Student: What surface does this antibody Fv cover?

Tutor: A patch of loops, with neighboring helix and strand residues, on the uncharacterized Yersinia pestis protein YPO2857/y1376/YP_2723. All structures and binding outcomes here are computed predictions, not measurements.

Student: The target is: VPEPVASTPTMAELLQQPVYKARWQKMVKGQKNLPAWARKGAGTSGPYENITWGAQQYKVGSLCKPHDCSNNFMWVAFSNDKKHVWGLRVTVADKPEALDNPSKFATYQWLGRPNENIQAMLTAQLEKDPNWR

The starting design is: VH: EVQLVQSGAEVKKPGSSVKVSCKASGYTFTTSIIHWVRQAPGQGLEWIGEIDAEDGETKYNQKFKDRATLTVDKSTSTAYMELSSLRSEDTAVYYCARLLFLLGSVAFDVWGQGTLVTVSS VL: DIQMTQSPSSVSASVGDRVTITCKASQSIGLNLAWYQQKPGKSPKLLIYKGGNLFSGVPSRFSDSGSGTDFTLTISSLQPEDFATYFCQQDNGGSTTFGGGTKVEIK

This is the structural model for those sequences.
């Protein structure tokens, strides 16, 4: 009999809950050039965490394109009151050189019209990746 | 708690096929990529392939692409690996594992208990 | 495919010892390396992912260092539950490869 493994809930699982799903759907409505995995809020997922940024708390986690996670991913934040969602979609060129310095080969798409403070928060999550720059 | 439970050990003759199951519980199965990895006796781990539990899309190690078939059944939260044209060198413990996205990379956070497949005449 | 070469294949150590295990990639993988622990008859468990990040519940005596092609797993003070085989793994988004493993045994 296999041992159960403790695991933290993932952002993809959070996005299956009705309130969060509805916020996501509202945010992506009308977005052009958004691929299907990102529009659905689906894909391979990481855990989400509650983080404090300034005086506010957010649920923050990540998603990526199945089978292509290094080159196609996003960071997602929900406000603690569940009224707002934002995203930072990151696309990295598929080149061997990008494995050493992915930020040099990256393009970015902001979702949900984050202000400068929210942009800084999501960028900080992205830059937690010690390989990013 | 998150768990991947695999089917029991199998003894097979050369030339036959085996189908190993991997039932997920404790999380939303369709949010995951399930990987299959094997470990021959006394040896390291060898990647076979991966399958997206949502749409069934697969990628295979080139070594196995002509003999391995990965499938999912969303209604039972179960992934399957079938390996055909079995040979004695296919004797191994076969594992399923869930892929997790961590800081722009991936790793396997949950593994099944393994399924021993023995191929002998 | 990217080849991962682990050394040593085994090491004998006593409780309290500092143990180091190396893993070498055939080409640069940046910091995209994970480490697993496997006890006899059990499946692997994730210890460390990308750039030295400890997975949930993993004790702080485990650490790694390195980048590009050369990586080291360190157990700073070996405990009885640490006698196991350790594997490194890379995944560049297209394929997954593992090192050959290092068995840590009681001296």

Tutor: Numbering is sequential along each chain. Binder residues carry VH or VL; unlabelled residues are the target's.

Student: The first step tries VH I33F, VH L103F and VL G51T. The old residues touch Pro66, Lys128/Asp129 and, faintly, Pro130, respectively. How should it rank against the start?

Tutor: Far below, by prediction. No reliable pose emerges, so contacts cannot explain why.

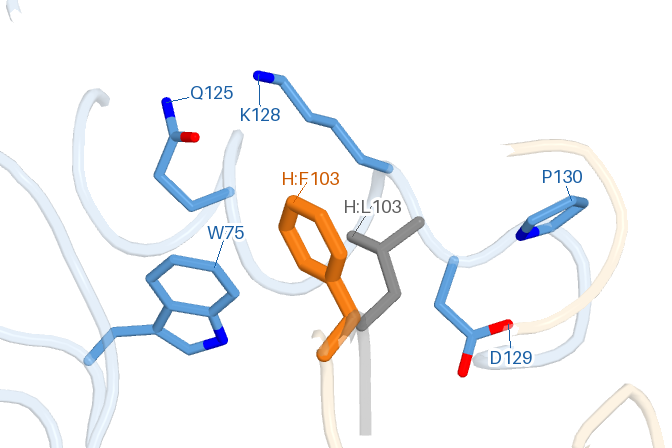
VH L103F near target Lys128 and Asp129, with the old side chain gray, the new orange and target residues blue. Each close-up shows one of several predicted models, with close polar atoms joined by dashes; the text follows the consensus of the predictions, so the two can differ.

Student: VH E50Y, VH F101L and VL K50Q change a hydrogen bond partner of His67, a ring nestled among Thr44, Leu63 and Phe73, and a salt bridge partner of Asp129. What would you expect for binding?

Tutor: Probably much weaker. The pose is uncertain, and no single swap can be blamed.

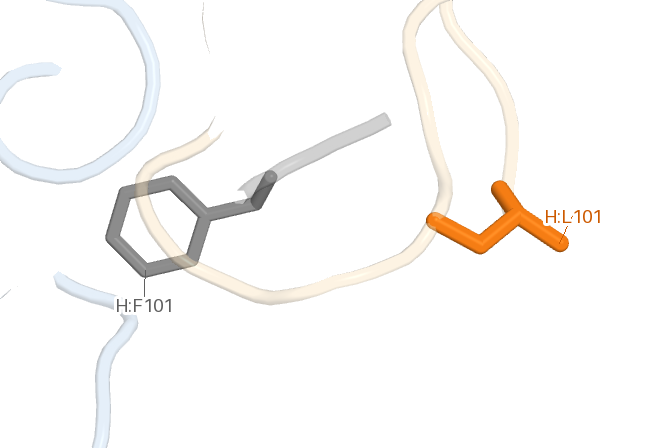
VH F101L, with the old binder overlaid on the new pose and no target residue within drawing range.

Student: VH Thr31 touches Ala12 and Glu13; VH Gly104 grazes Ser70 and Asp129. Do VH T31V and G104R hurt or help?

Tutor: They are predicted to help greatly, making this the running best. The valine adds Gln16. The arginine salt-bridges Asp129, hydrogen-bonds Ser70 and lies against Phe73, Pro102 and Trp132. Its long, positive side chain plausibly suits this aromatic, acidic spot, though the swaps share credit.

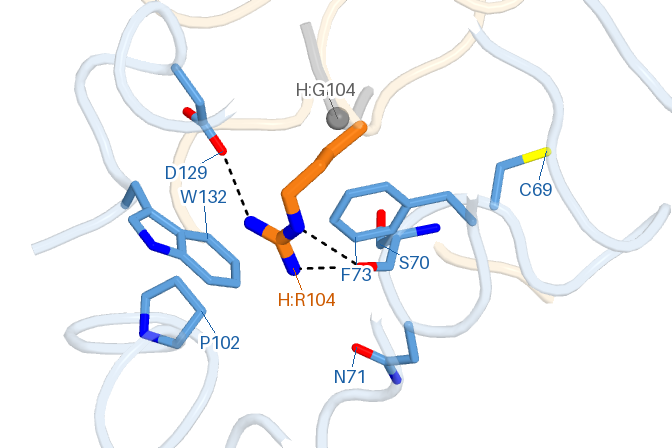
VH G104R near target Ser70, Phe73, Asp129 and Trp132.

Student: Do VH E50Q, F101Q and R104T, at the His67, Leu63 and Asp129 contacts, compromise recognition?

Tutor: Yes, severely, in the prediction. Without a dependable pose, the cause stays open.

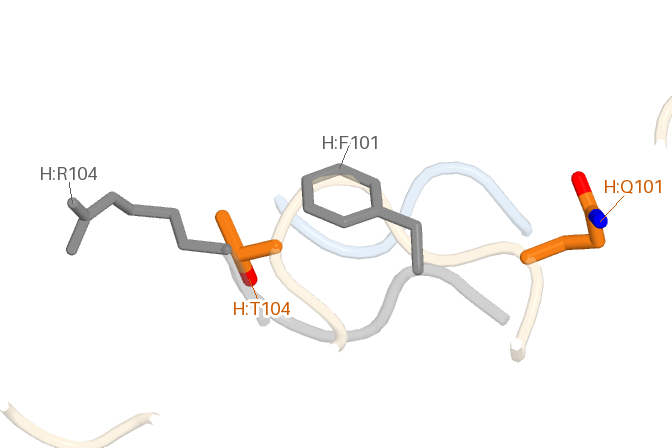
VH F101Q and R104T, with the old binder overlaid on the new pose and no target residue within drawing range.

Student: VH L103W, VL G30E and VL L31D replace residues touching Lys128, Leu99 (faintly) and Pro130/Asn131. Where does this variant stand?

Tutor: Far behind, as modelled. The tryptophan adds Trp75 and the glutamate hydrogen-bonds Asn131, but the aspartate sits near Asp129, which loses its bridge to VH Arg104. Charge repulsion is a likely contributor.

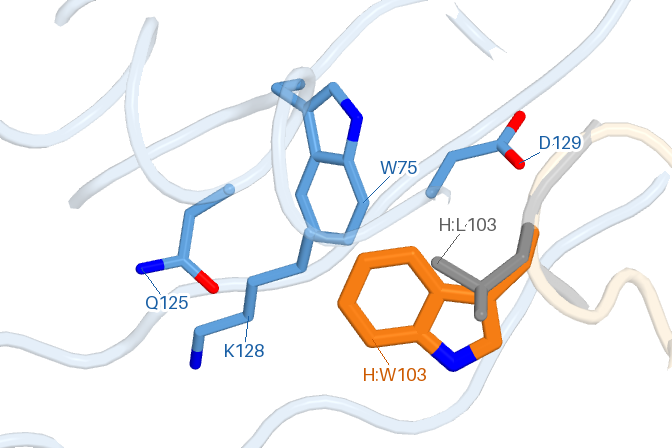
VH L103W near target Trp75 and Lys128.

Student: Should VH F101M, L103F and R104M, at the Leu63, Lys128 and Asp129 contacts, enhance or reduce affinity?

Tutor: They are expected to reduce it. VH Met101 keeps the backbone bond to Ser45 but misses Cys69 and Phe73, the phenylalanine only skims Lys128, and VH Met104 cannot form a salt bridge. Hydrophobicity alone seems insufficient.

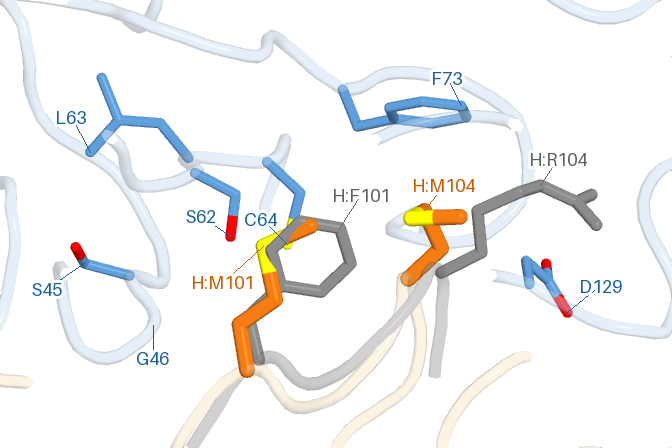
VH F101M and R104M near target Ser45, Phe73 and Asp129.

Student: VH Y27D alters a marginal Glu13 contact, while VH R104F and VL K50I replace both salt bridge partners of Asp129. How does that rank?

Tutor: Far below the running best, by prediction. Losing both charges may matter, but there is no trustworthy pose.

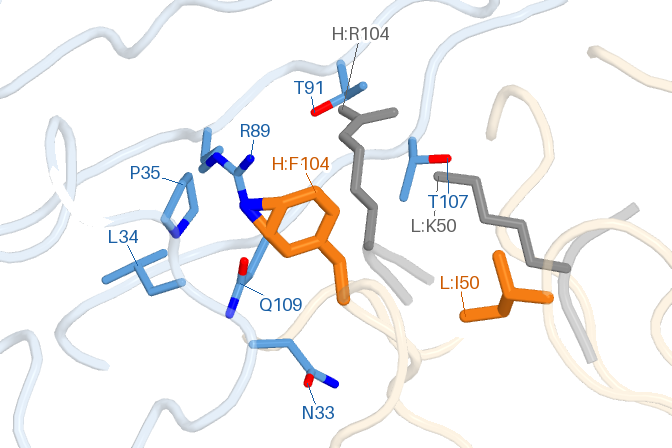
VH R104F and VL K50I near target Asn33 and Arg89, with the old binder overlaid on the new pose.

Student: What would VH I33P, VH L103G and VL L31N do, replacing contacts with Pro66, Lys128 and Pro130/Asn131?

Tutor: Probably weaken binding. The proline meets Thr44 and the asparagine hydrogen-bonds Asp129, but lost packing against Pro66, Lys128 and, elsewhere, Glu13 may outweigh that.

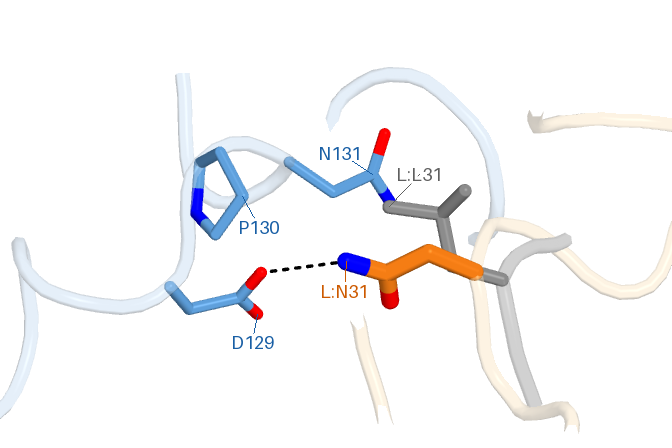
VL L31N near target Asp129 and Asn131.

Student: VH R104H and VL K50S change the Asp129 bridges, and VH V106D a Cys69 contact. Hurt or help?

Tutor: They are predicted to hurt badly. The histidine hydrogen-bonds Asp129, the serine loses touch, and the aspartate lies against Cys69. Losing both bridges while putting charge on a nonpolar contact is probably costly.

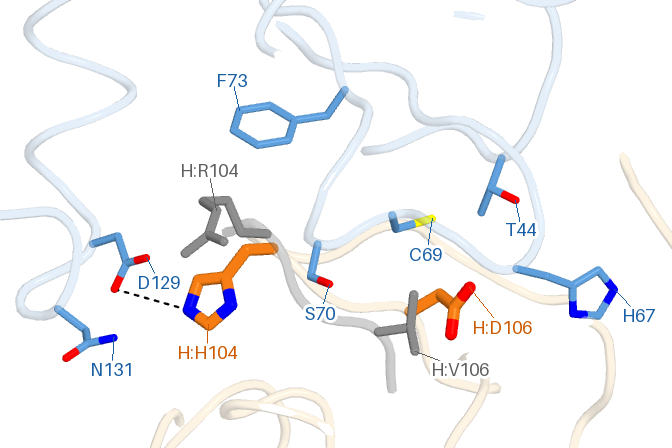
VH R104H and V106D near target Cys69 and Asp129.

Student: VH Leu100 rests on Gly46 and Pro47, VL Leu31 on Pro130 and Asn131. Do VH L100A and VL L31H compromise recognition?

Tutor: Yes, greatly, as modelled. The histidine hydrogen-bonds Asn131, but both proline contacts vanish. Alanine seems too short to replace leucine here.

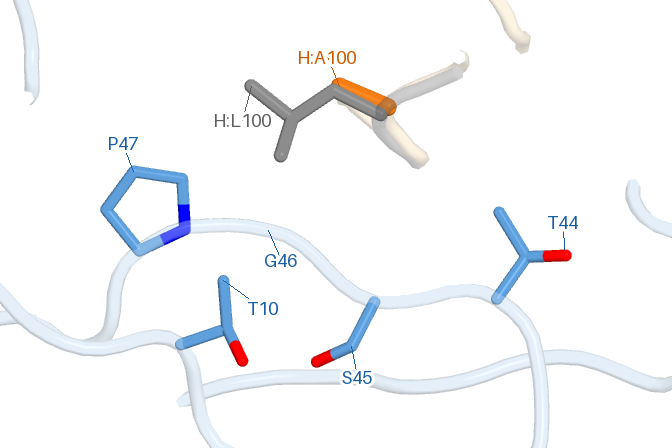
VH L100A near target Gly46 and Pro47.

Student: Where do VH L100I, L103G and R104G leave us, given the old contacts with Gly46/Pro47, Lys128 and Asp129?

Tutor: Behind, by prediction. The isoleucine keeps only Gly46, the glycines offer little contact, and the pose shifts, perhaps because the loop loses support.

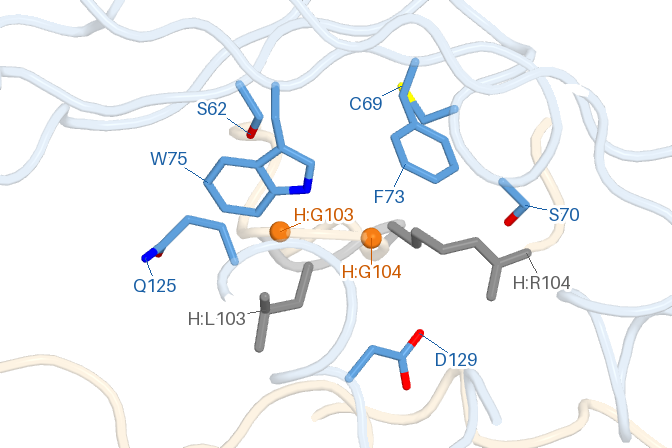
VH L103G and R104G near target Phe73, Trp75 and Asp129.

Student: VH L102I and VL G30F change residues grazing Pro47 and Leu99, and VL N53I one without lasting contact. Affinity-enhancing or reducing?

Tutor: Expected to be reducing. The phenylalanine meets Leu99 and Asp100, while neither isoleucine engages. Contacts lost elsewhere, at Glu13 and Asn131, may contribute.

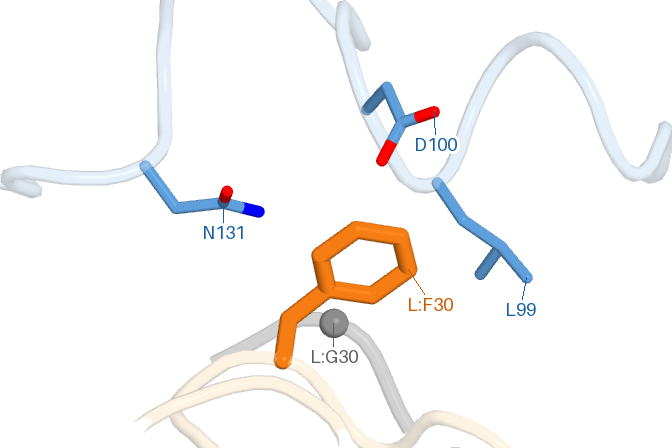
VL G30F near target Leu99 and Asp100.

Student: VL Lys50 bridges to Asp129, and VL Gly93 brushes His67. How do VL K50N and G93H rank?

Tutor: About level with the running best, by prediction. Both new residues make only glancing contact. That bridge seems dispensable with VH Arg104 present, though new bridges from VH Glu54 and VH Asp55 to Lys40 may compensate.

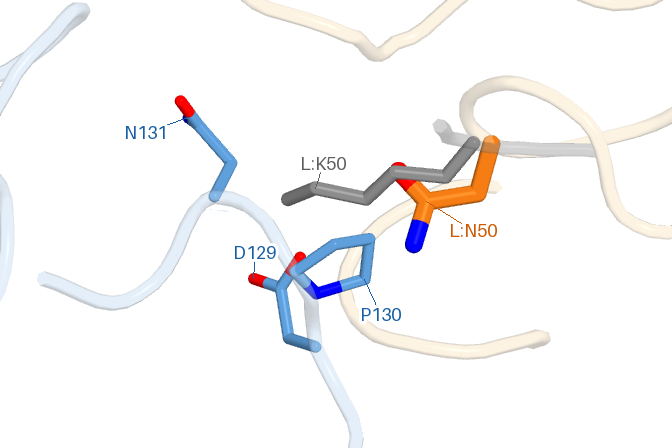
VL K50N near target Asp129 and Pro130.

Student: VH T28I, VH R104G and VL N32Y alter hydrogen bonding to Glu13, the arginine's Asp129 bridge and faint Ser70/Leu99 contacts. What happens to binding?

Tutor: Probably little. The glycine scarcely engages, but the isoleucine adds Gln16 and the tyrosine settles against Ser70 and Leu99, possibly offsetting the missing arginine.

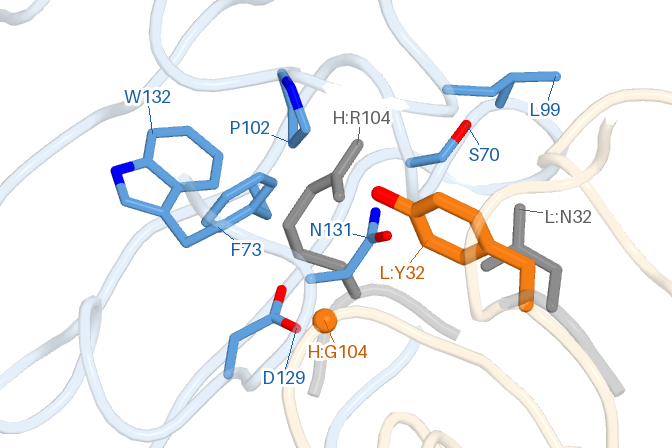
VH R104G and VL N32Y near target Ser70, Leu99 and Asp129.

Student: Do VH L100V and R104G, at the Gly46/Pro47 and Asp129 contacts, hurt or help?

Tutor: They are predicted to hurt. Both smaller residues hardly reach their former partners, suggesting that length matters.

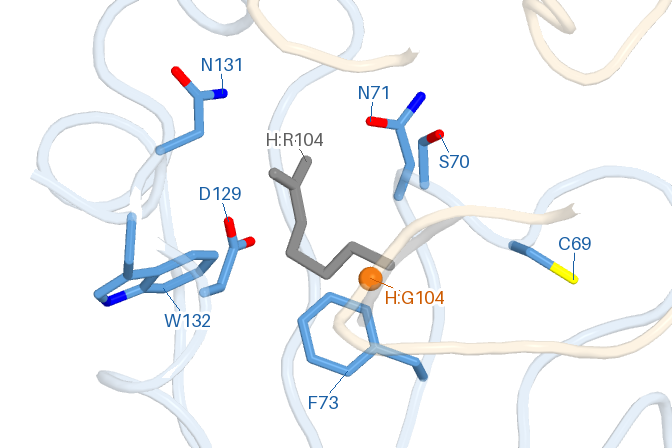
VH R104G near target Ser70, Phe73 and Asp129.

Student: Do VH T28I, V31T and R104G, at the Glu13, Ala12/Glu13/Gln16 and Asp129 contacts, compromise recognition?

Tutor: Yes, in the prediction. The isoleucine gains Gln16, the threonine loses it, and the arginine's network disappears. This is the starting design plus VH T28I, which apparently cannot replace the reverted pair.

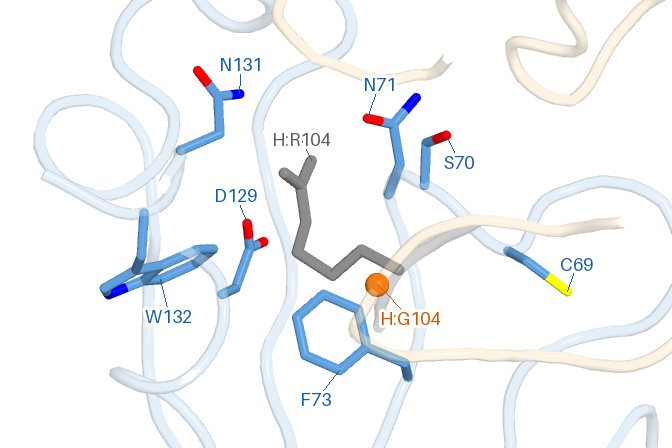
VH R104G near target Ser70, Asp129 and Trp132.

Student: VH T28I, VH I33F and VL L31K replace residues touching Glu13, Pro66 and Pro130/Asn131. Where does this variant stand?

Tutor: Ahead, as modelled, so it becomes the running best. The isoleucine keeps the backbone bond to Glu13 and adds Gln16, the phenylalanine spans Pro66 and His67, and the lysine touches Asn131. Broader packing may explain it, though no swap is isolated.

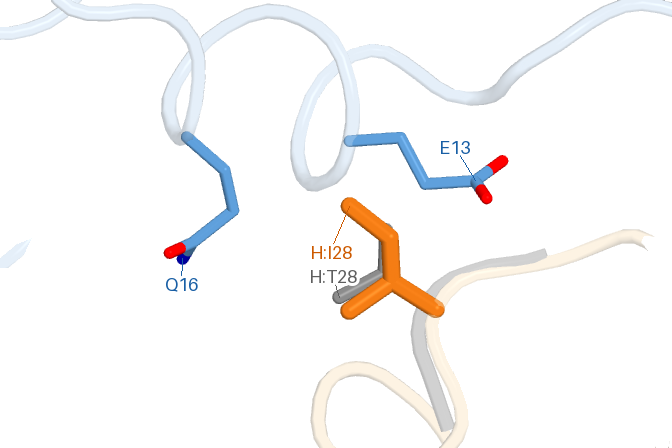
VH T28I near target Glu13 and Gln16.

Student: VL N32F changes a residue grazing Ser70 and Leu99; VL N92L and G94S change residues without stable contacts. Enhancing or reducing?

Tutor: Expected to be neither, so the running best stays. The phenylalanine meets Ser70 and Leu99, the leucine meets Leu99, and the serine stays clear. VH Arg104 loses its own backbone's bond to Ser70, perhaps cancelling the gain.

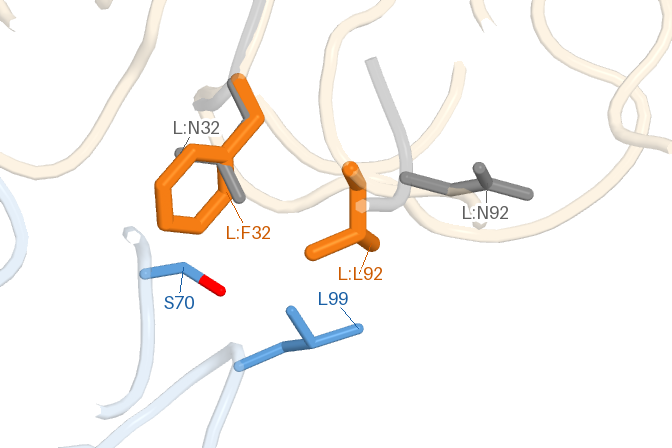
VL N32F and N92L near target Ser70 and Leu99.

Student: VH S32F, VL G94S and VL T96L all replace residues lacking consistent target contact. How do they rank?

Tutor: Above the running best, by prediction, and all are kept. The phenylalanine covers Thr10 and Glu13, plausibly extending the packing along the helix. Neither VL residue engages, though indirect effects remain possible.

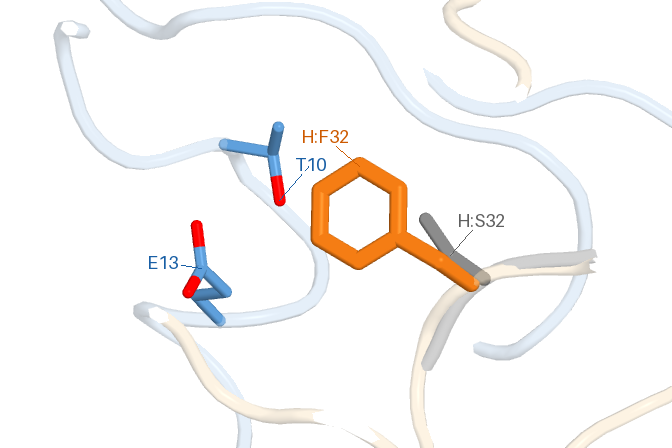
VH S32F near target Thr10 and Glu13.

Student: Which design is best overall?

Tutor: That one, predicted to bind far better than the start, with a confidently modelled interface. It carries VH T28I, T31V, S32F, I33F and G104R, plus VL L31K, G94S and T96L.

Its sequence is: VH: EVQLVQSGAEVKKPGSSVKVSCKASGYIFTVFFIHWVRQAPGQGLEWIGEIDAEDGETKYNQKFKDRATLTVDKSTSTAYMELSSLRSEDTAVYYCARLLFLLRSVAFDVWGQGTLVTVSS VL: DIQMTQSPSSVSASVGDRVTITCKASQSIGKNLAWYQQKPGKSPKLLIYKGGNLFSGVPSRFSDSGSGTDFTLTISSLQPEDFATYFCQQDNGSSLTFGGGTKVEIK

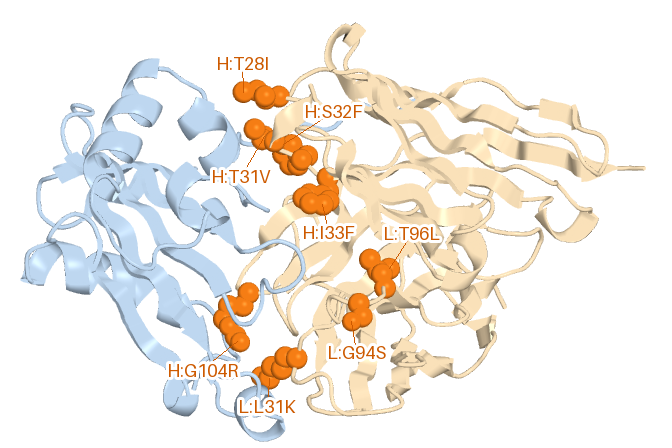
The final complex, with the target pale blue, the binder pale orange and side chains differing from the start as orange spheres.

Student: What does this target want from a binder?

Tutor: The predictions favor a largely hydrophobic VH CDR3: VH Phe101 among Leu63, Cys69 and Phe73, VH Leu100 on Pro47, VH Leu103 on Lys128 and VH Val106 on Cys69, with VH Arg104 pairing with Asp129. They also favor nonpolar side chains at VH 28, 31 and 32 around Glu13, and VH Phe33 alongside VH Glu50 at His67.

Because swaps come in groups, individual preferences remain inferences. Still, the predictions disfavor shortening VH Leu100, replacing VH Phe101, removing VH Arg104 without compensating packing, and placing acidic side chains beside Asp129 or Cys69.